# A nanobody against the BRCT domain of a DNA ligase

The target is the BRCT domain of DNA ligase from Methylacidiphilum infernorum.

Target sequence: ASSGTLSGKTFVITGTLSEPRESIAQKIISKGGRVSNSLSRKTSYLVVGSDPGSKLQEAKKLGIPLINEQELLEMLHGG

Starting nanobody, numbered sequentially along the chain: QVQLQESGGGLVQAGGSLRLSCAASGNTSSIRMNGWYRQAPGKEREFVAAIFRSGRLQYADSVKGRFTISRDNAKNTVYLQMNSLKPEDTAVYYCASNFDNYWGQGTQVTVSS

All structures and binding effects here are computed rather than measured, and they may be mistaken.

## CDR3 and position 58 of CDR2

What happens when the binder takes N to R at position 98 and F to L at position 99, both in CDR3?

Prediction: The pair is computed to be neutral, so the starting design remains the running best. N98 has no steady partner, whereas R98 hydrogen bonds with the target's Y45 and G78. L99 still rests on Y45 but loses the backbone hydrogen bond to it and the contact with M75. Gains and losses may cancel.

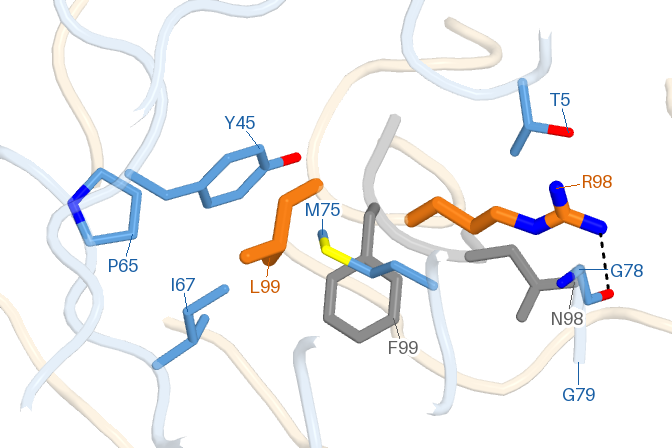
N to R at position 98 and F to L at position 99 near the target's Y45, M75 and G78, with old side chains gray, new ones orange and target residues blue. Throughout, dashed lines are the polar contacts of just the one model drawn; the description keeps to bonds found in a majority of the models.

What if F to L at position 99 comes with D to N at position 100?

Prediction: This candidate is computed to be favorable and becomes the running best. L99 gives up the backbone bond to the target's Y45 but nestles against L6, Y45 and M75. Position 100 trades a salt bridge with the target's K9 for a hydrogen bond to Y45. Neither substitution can be credited alone.

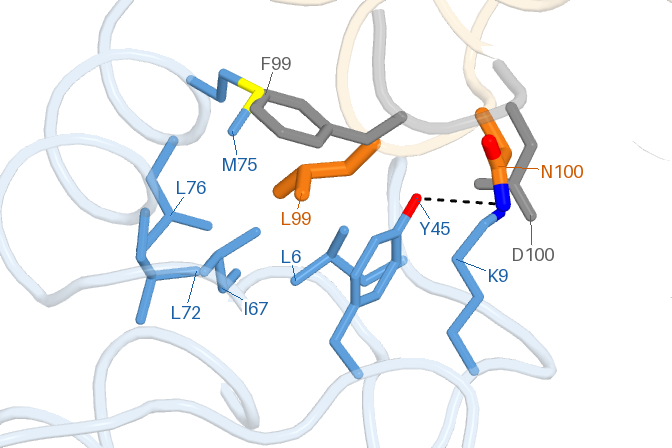
F to L at position 99 and D to N at position 100, beside the target's L6, K9, Y45 and M75.

How does the binder respond to Q to N at position 58, in CDR2?

Prediction: The substitution is computed to be strongly unfavorable and is dropped. Q58 lies against the target's P65 and L66 and hydrogen bonds to the L66 backbone. With N, no reliable pose emerges. An amide one carbon shorter may fit this loop less well.

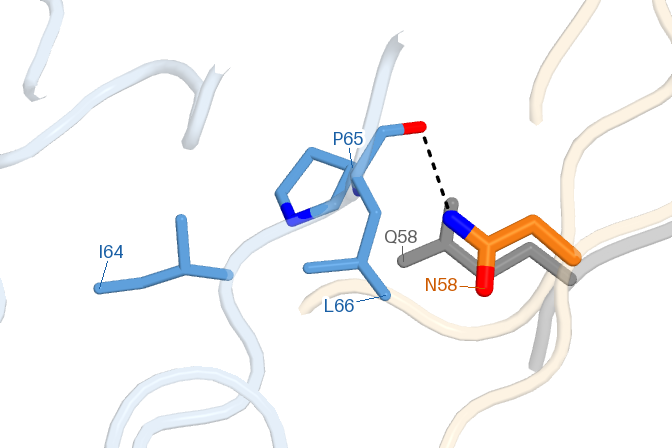
Q to N at position 58, with the target's I64, P65 and L66.

Back in CDR3, what comes of N to A at position 100?

Prediction: Alanine is computed to be favorable and joins the running best. N100 hydrogen bonds to the target's Y45; A100 uses its backbone to bond with both K9 and Y45, and the binder's L99 now reaches the target's F11. A small side chain may let the loop settle closer.

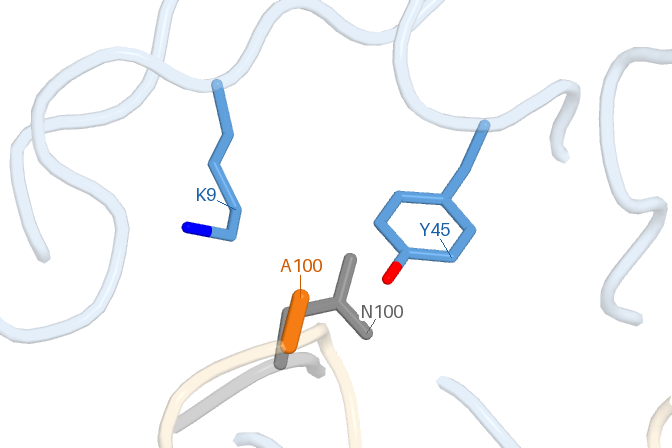
N to A at position 100, next to the target's K9 and Y45.

And one residue along, what about N to R at position 101?

Prediction: The effect is computed to be neutral, and N stays. A hydrogen bond to the backbone of the target's T5 gives way to packing against T5, while the binder's L99 picks up the target's I67. It looks like an even exchange.

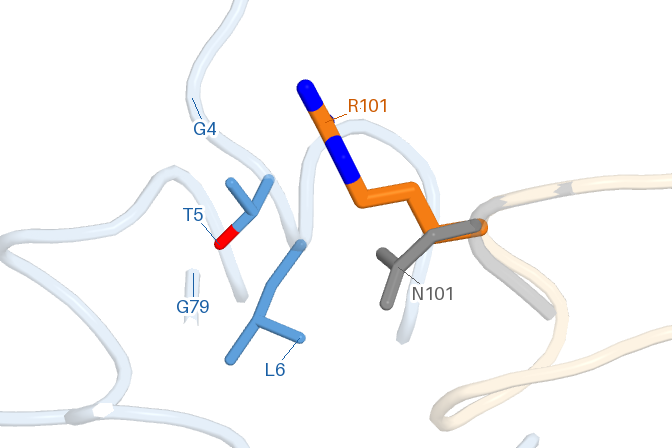
N to R at position 101, near the target's G4, T5 and L6.

What does A to G at position 100 do?

Prediction: Glycine is computed to make little difference, so the running best keeps A. The backbone bonds to the target's K9 and Y45 fade to a glancing contact. Since this costs so little, smallness may matter more here than those particular bonds.

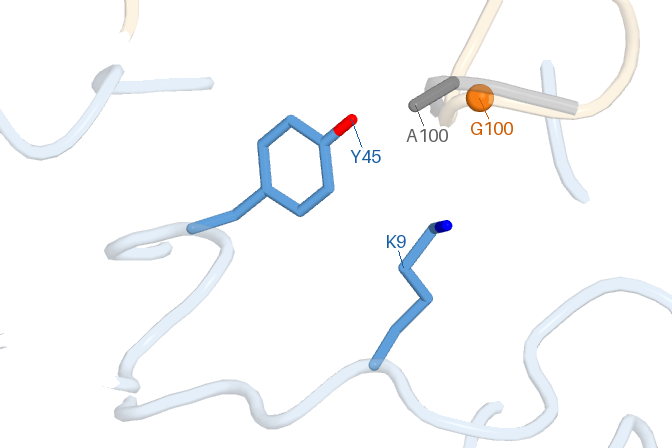
A to G at position 100, with the target's K9 and Y45.

How does L to N at position 99 fare?

Prediction: It is computed to be highly unfavorable, and L is retained. Leucine sits among the target's L6, F11, Y45 and M75, and with asparagine the complex cannot be placed with confidence. The two are similar in size, so the likely problem is a polar amide in a greasy pocket.

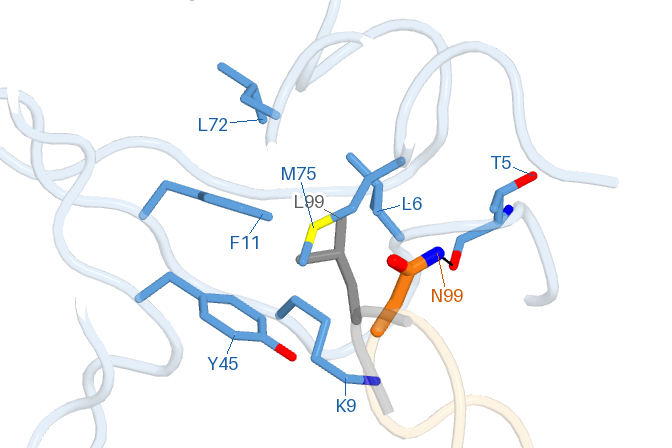
L to N at position 99, among the target's L6, F11, Y45 and M75.

What follows from N to D at position 98?

Prediction: This substitution is computed to be unfavorable and is left behind. In the running best, N98 leans on the target's M75, but D98 finds no lasting partner. New contacts from the binder's R32 to the target's E74 and G78, and from F52 to M75, do not compensate. A carboxylate may be harder than an amide to accommodate beside methionine.

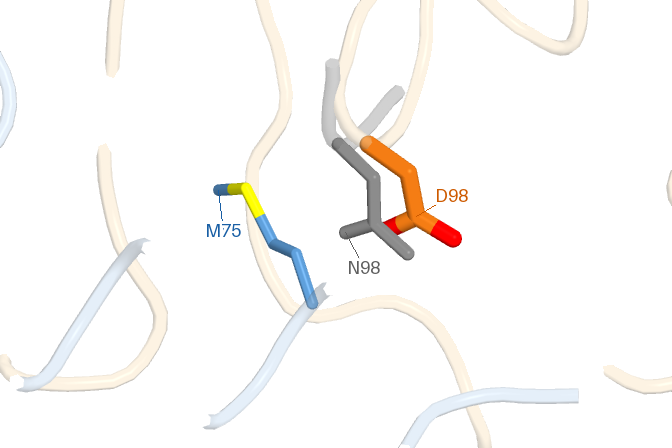
N to D at position 98, beside the target's M75.

## CDR1 beside the target's M75

What is the effect of M to Q at position 33?

Prediction: The candidate is computed to be about level with the running best, which stands. The binder's M33 presses against the target's M75, while Q33 only grazes it. The binder's L99 shifts from the target's L6 and F11 toward I67. Close packing at position 33 seems dispensable.

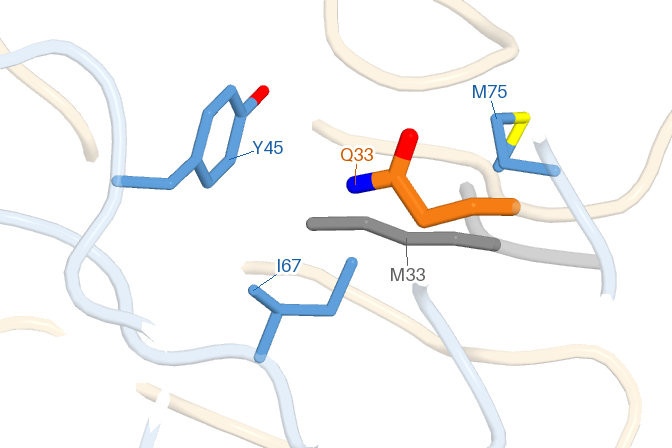
M to Q at position 33, near the target's Y45, I67 and M75.

And M to E at position 33?

Prediction: Glutamate is computed to be favorable, giving a new running best. Like Q, it hardly meets the target's M75, and the binder's L99 makes the same shift, this time adding a backbone hydrogen bond to the target's K9. That bond or the negative charge may help, but E33's own contacts do not explain the gain.

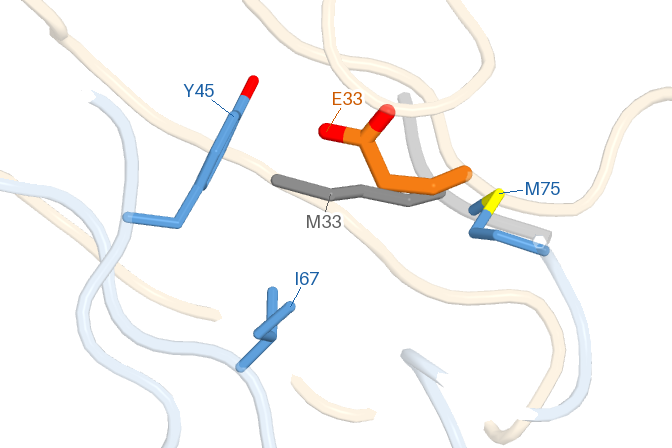
M to E at position 33, near the target's Y45, I67 and M75.

## CDR2 and the target's stretch from P65 to E71

What do S to Y at position 54 and Q to K at position 58 do together?

Prediction: The combination is computed to be very unfavorable and is discarded. S54 only brushes the target's E71, while Q58 holds P65 and L66. The candidate has no dependable pose, so we cannot tell whether the bulky ring, the lysine or both are responsible.

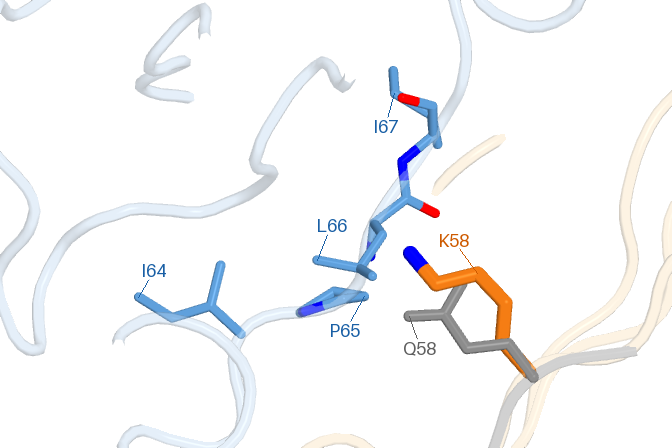
Q to K at position 58, laid onto the earlier design's pose, with the target's P65, L66 and I67.

What about Q to E at position 58 with A to P at position 100?

Prediction: These substitutions are computed to be strongly unfavorable, and neither is kept. Before the change, Q58 bonds to the target's L66 backbone and A100 lightly touches K9 and Y45; afterward, the binding arrangement is uncertain. Glutamate lacks the amide's hydrogen bond donor, and proline stiffens the loop and removes a backbone NH. Either could contribute.

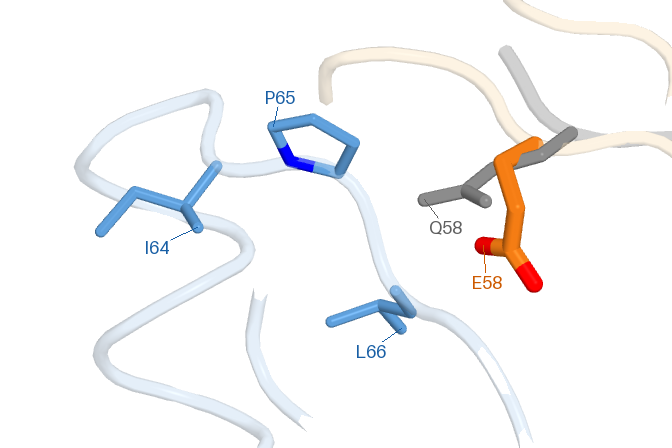
Q to E at position 58, with the target's I64, P65 and L66.

Where does R to K at position 56 lead?

Prediction: Lysine is computed to be unfavorable by a wide margin, so R remains. R56 forms both a salt bridge with the target's E71 and a hydrogen bond to the L66 backbone. K56 keeps the salt bridge and lies against E71, but loses L66. Charge alone seems insufficient: arginine's broad guanidinium group can serve two partners at once.

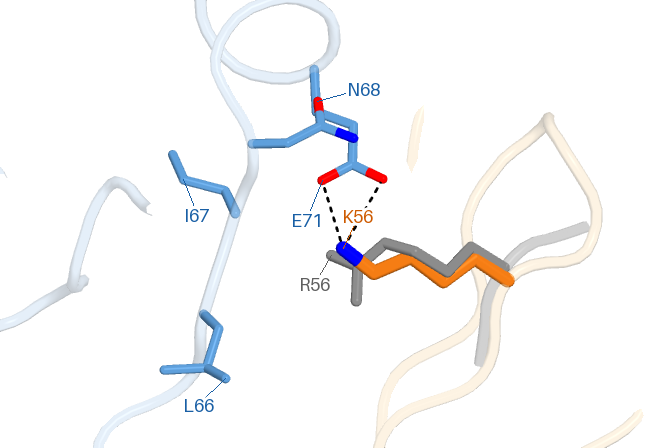
R to K at position 56, near the target's L66 and E71.

How does Q to D at position 58 compare with the running best?

Prediction: Aspartate is computed to be unfavorable and is not adopted. It still touches the target's L66 and bonds to its backbone, but no longer reaches P65. The binder's R56 adds packing on E71, while the binder's K64 comes near the target's K60, a pairing of like charges. The lost reach and that repulsion may both cost something.

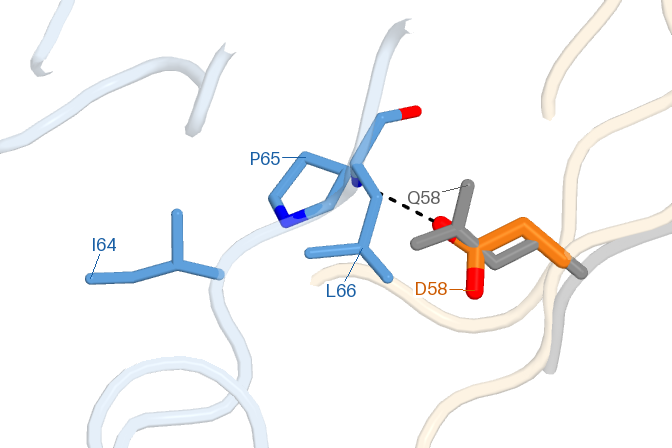
Q to D at position 58, with the target's I64, P65 and L66.

What happens with F to I at position 52?

Prediction: The change is computed to be severely unfavorable, and F stays. Its ring lies across the target's I67 and E71, whereas the isoleucine candidate yields no trustworthy pose. Both residues are hydrophobic, which suggests that the ring's size and flat shape matter.

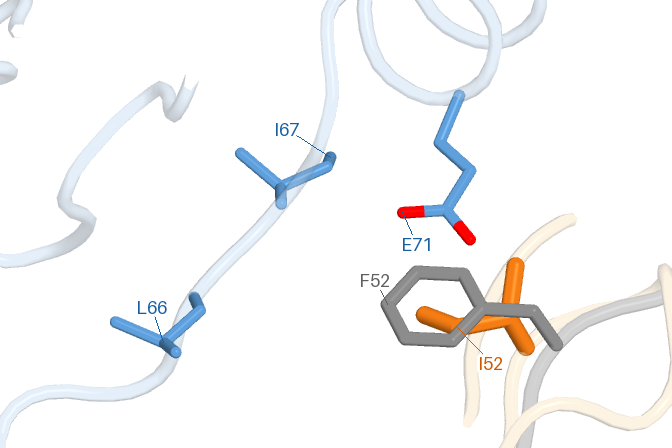
F to I at position 52, near the target's L66, I67 and E71.

## Contacts with the target's T5 and L66 loops

With E33 now in the binder, what does N to R at position 101 do?

Prediction: Here it is computed to be favorable and enters the running best. N101 hydrogen bonds to the target's K9 and the T5 backbone; R101 keeps only the packing against T5. The binder's L99 loses its bond to K9 but regains F11. That contact might help, though the contacts offer no clear explanation. The same substitution is neutral alongside M33, so its value appears to depend on context.

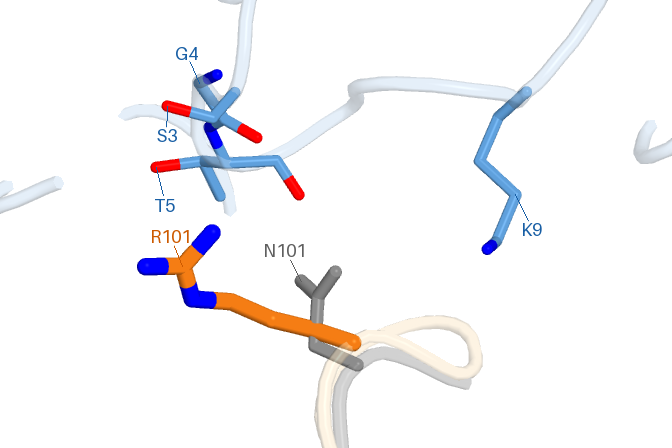
N to R at position 101, near the target's S3, T5 and K9.

In this background, what comes of Q to N at position 58?

Prediction: It is computed to be unfavorable, though less drastically than before, and Q is kept. N58 preserves the hydrogen bond to the target's L66 backbone but loses the packing on P65 and L66, while the binder's R56 gains contact with E71. As with D, a shorter side chain seems able to make the bond without covering P65.

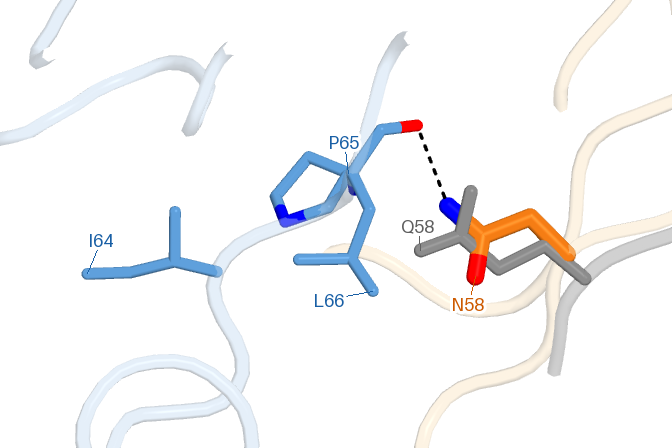
Q to N at position 58, with the target's I64, P65 and L66.

## What the target asks of a binder

The best design overall carries M to E at position 33, F to L at position 99, D to A at position 100 and N to R at position 101. It is computed to be far more favorable than the start, with a confidently modelled interface.

Final sequence: QVQLQESGGGLVQAGGSLRLSCAASGNTSSIRENGWYRQAPGKEREFVAAIFRSGRLQYADSVKGRFTISRDNAKNTVYLQMNSLKPEDTAVYYCASNLARYWGQGTQVTVSS

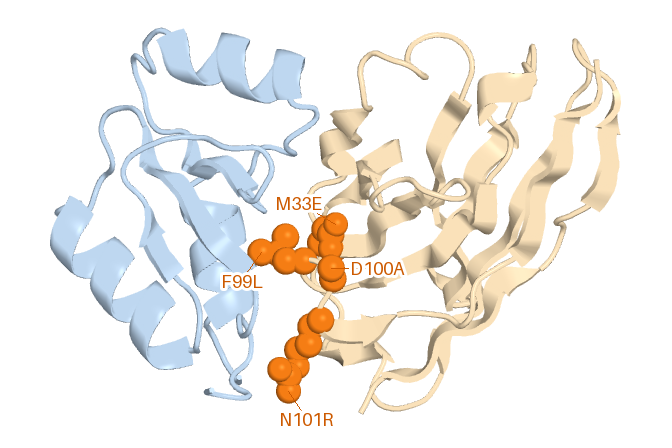
The whole final complex, with the target pale blue, the binder pale orange and side chains that differ from the start as orange spheres.

In CDR2, the predictions favor an aromatic F52 over the target's I67 and E71, an R56 that links E71 to the L66 backbone, and a Q58 long enough to cover P65 while bonding to L66. The binder's framework adds F47 against the target's P65, Y37 bonded to Y45 and E44 paired with R41, although no candidate tests these.

In CDR3, they favor a hydrophobic L99 among the target's F11, Y45, I67 and M75, with N98 beside M75 and a small residue at position 100, where alanine's backbone bonds to K9. E33 in CDR1 is favored for less obvious reasons, and R101, against the target's T5, shows a benefit only once E33 is present.

The predictions argue against a polar amide at position 99, aspartate at position 98 and shorter side chains at position 58. They also warn against seemingly mild swaps in CDR2, lysine at position 56 and isoleucine at position 52, where this target appears to need shape and reach as well as the right charge or hydrophobicity.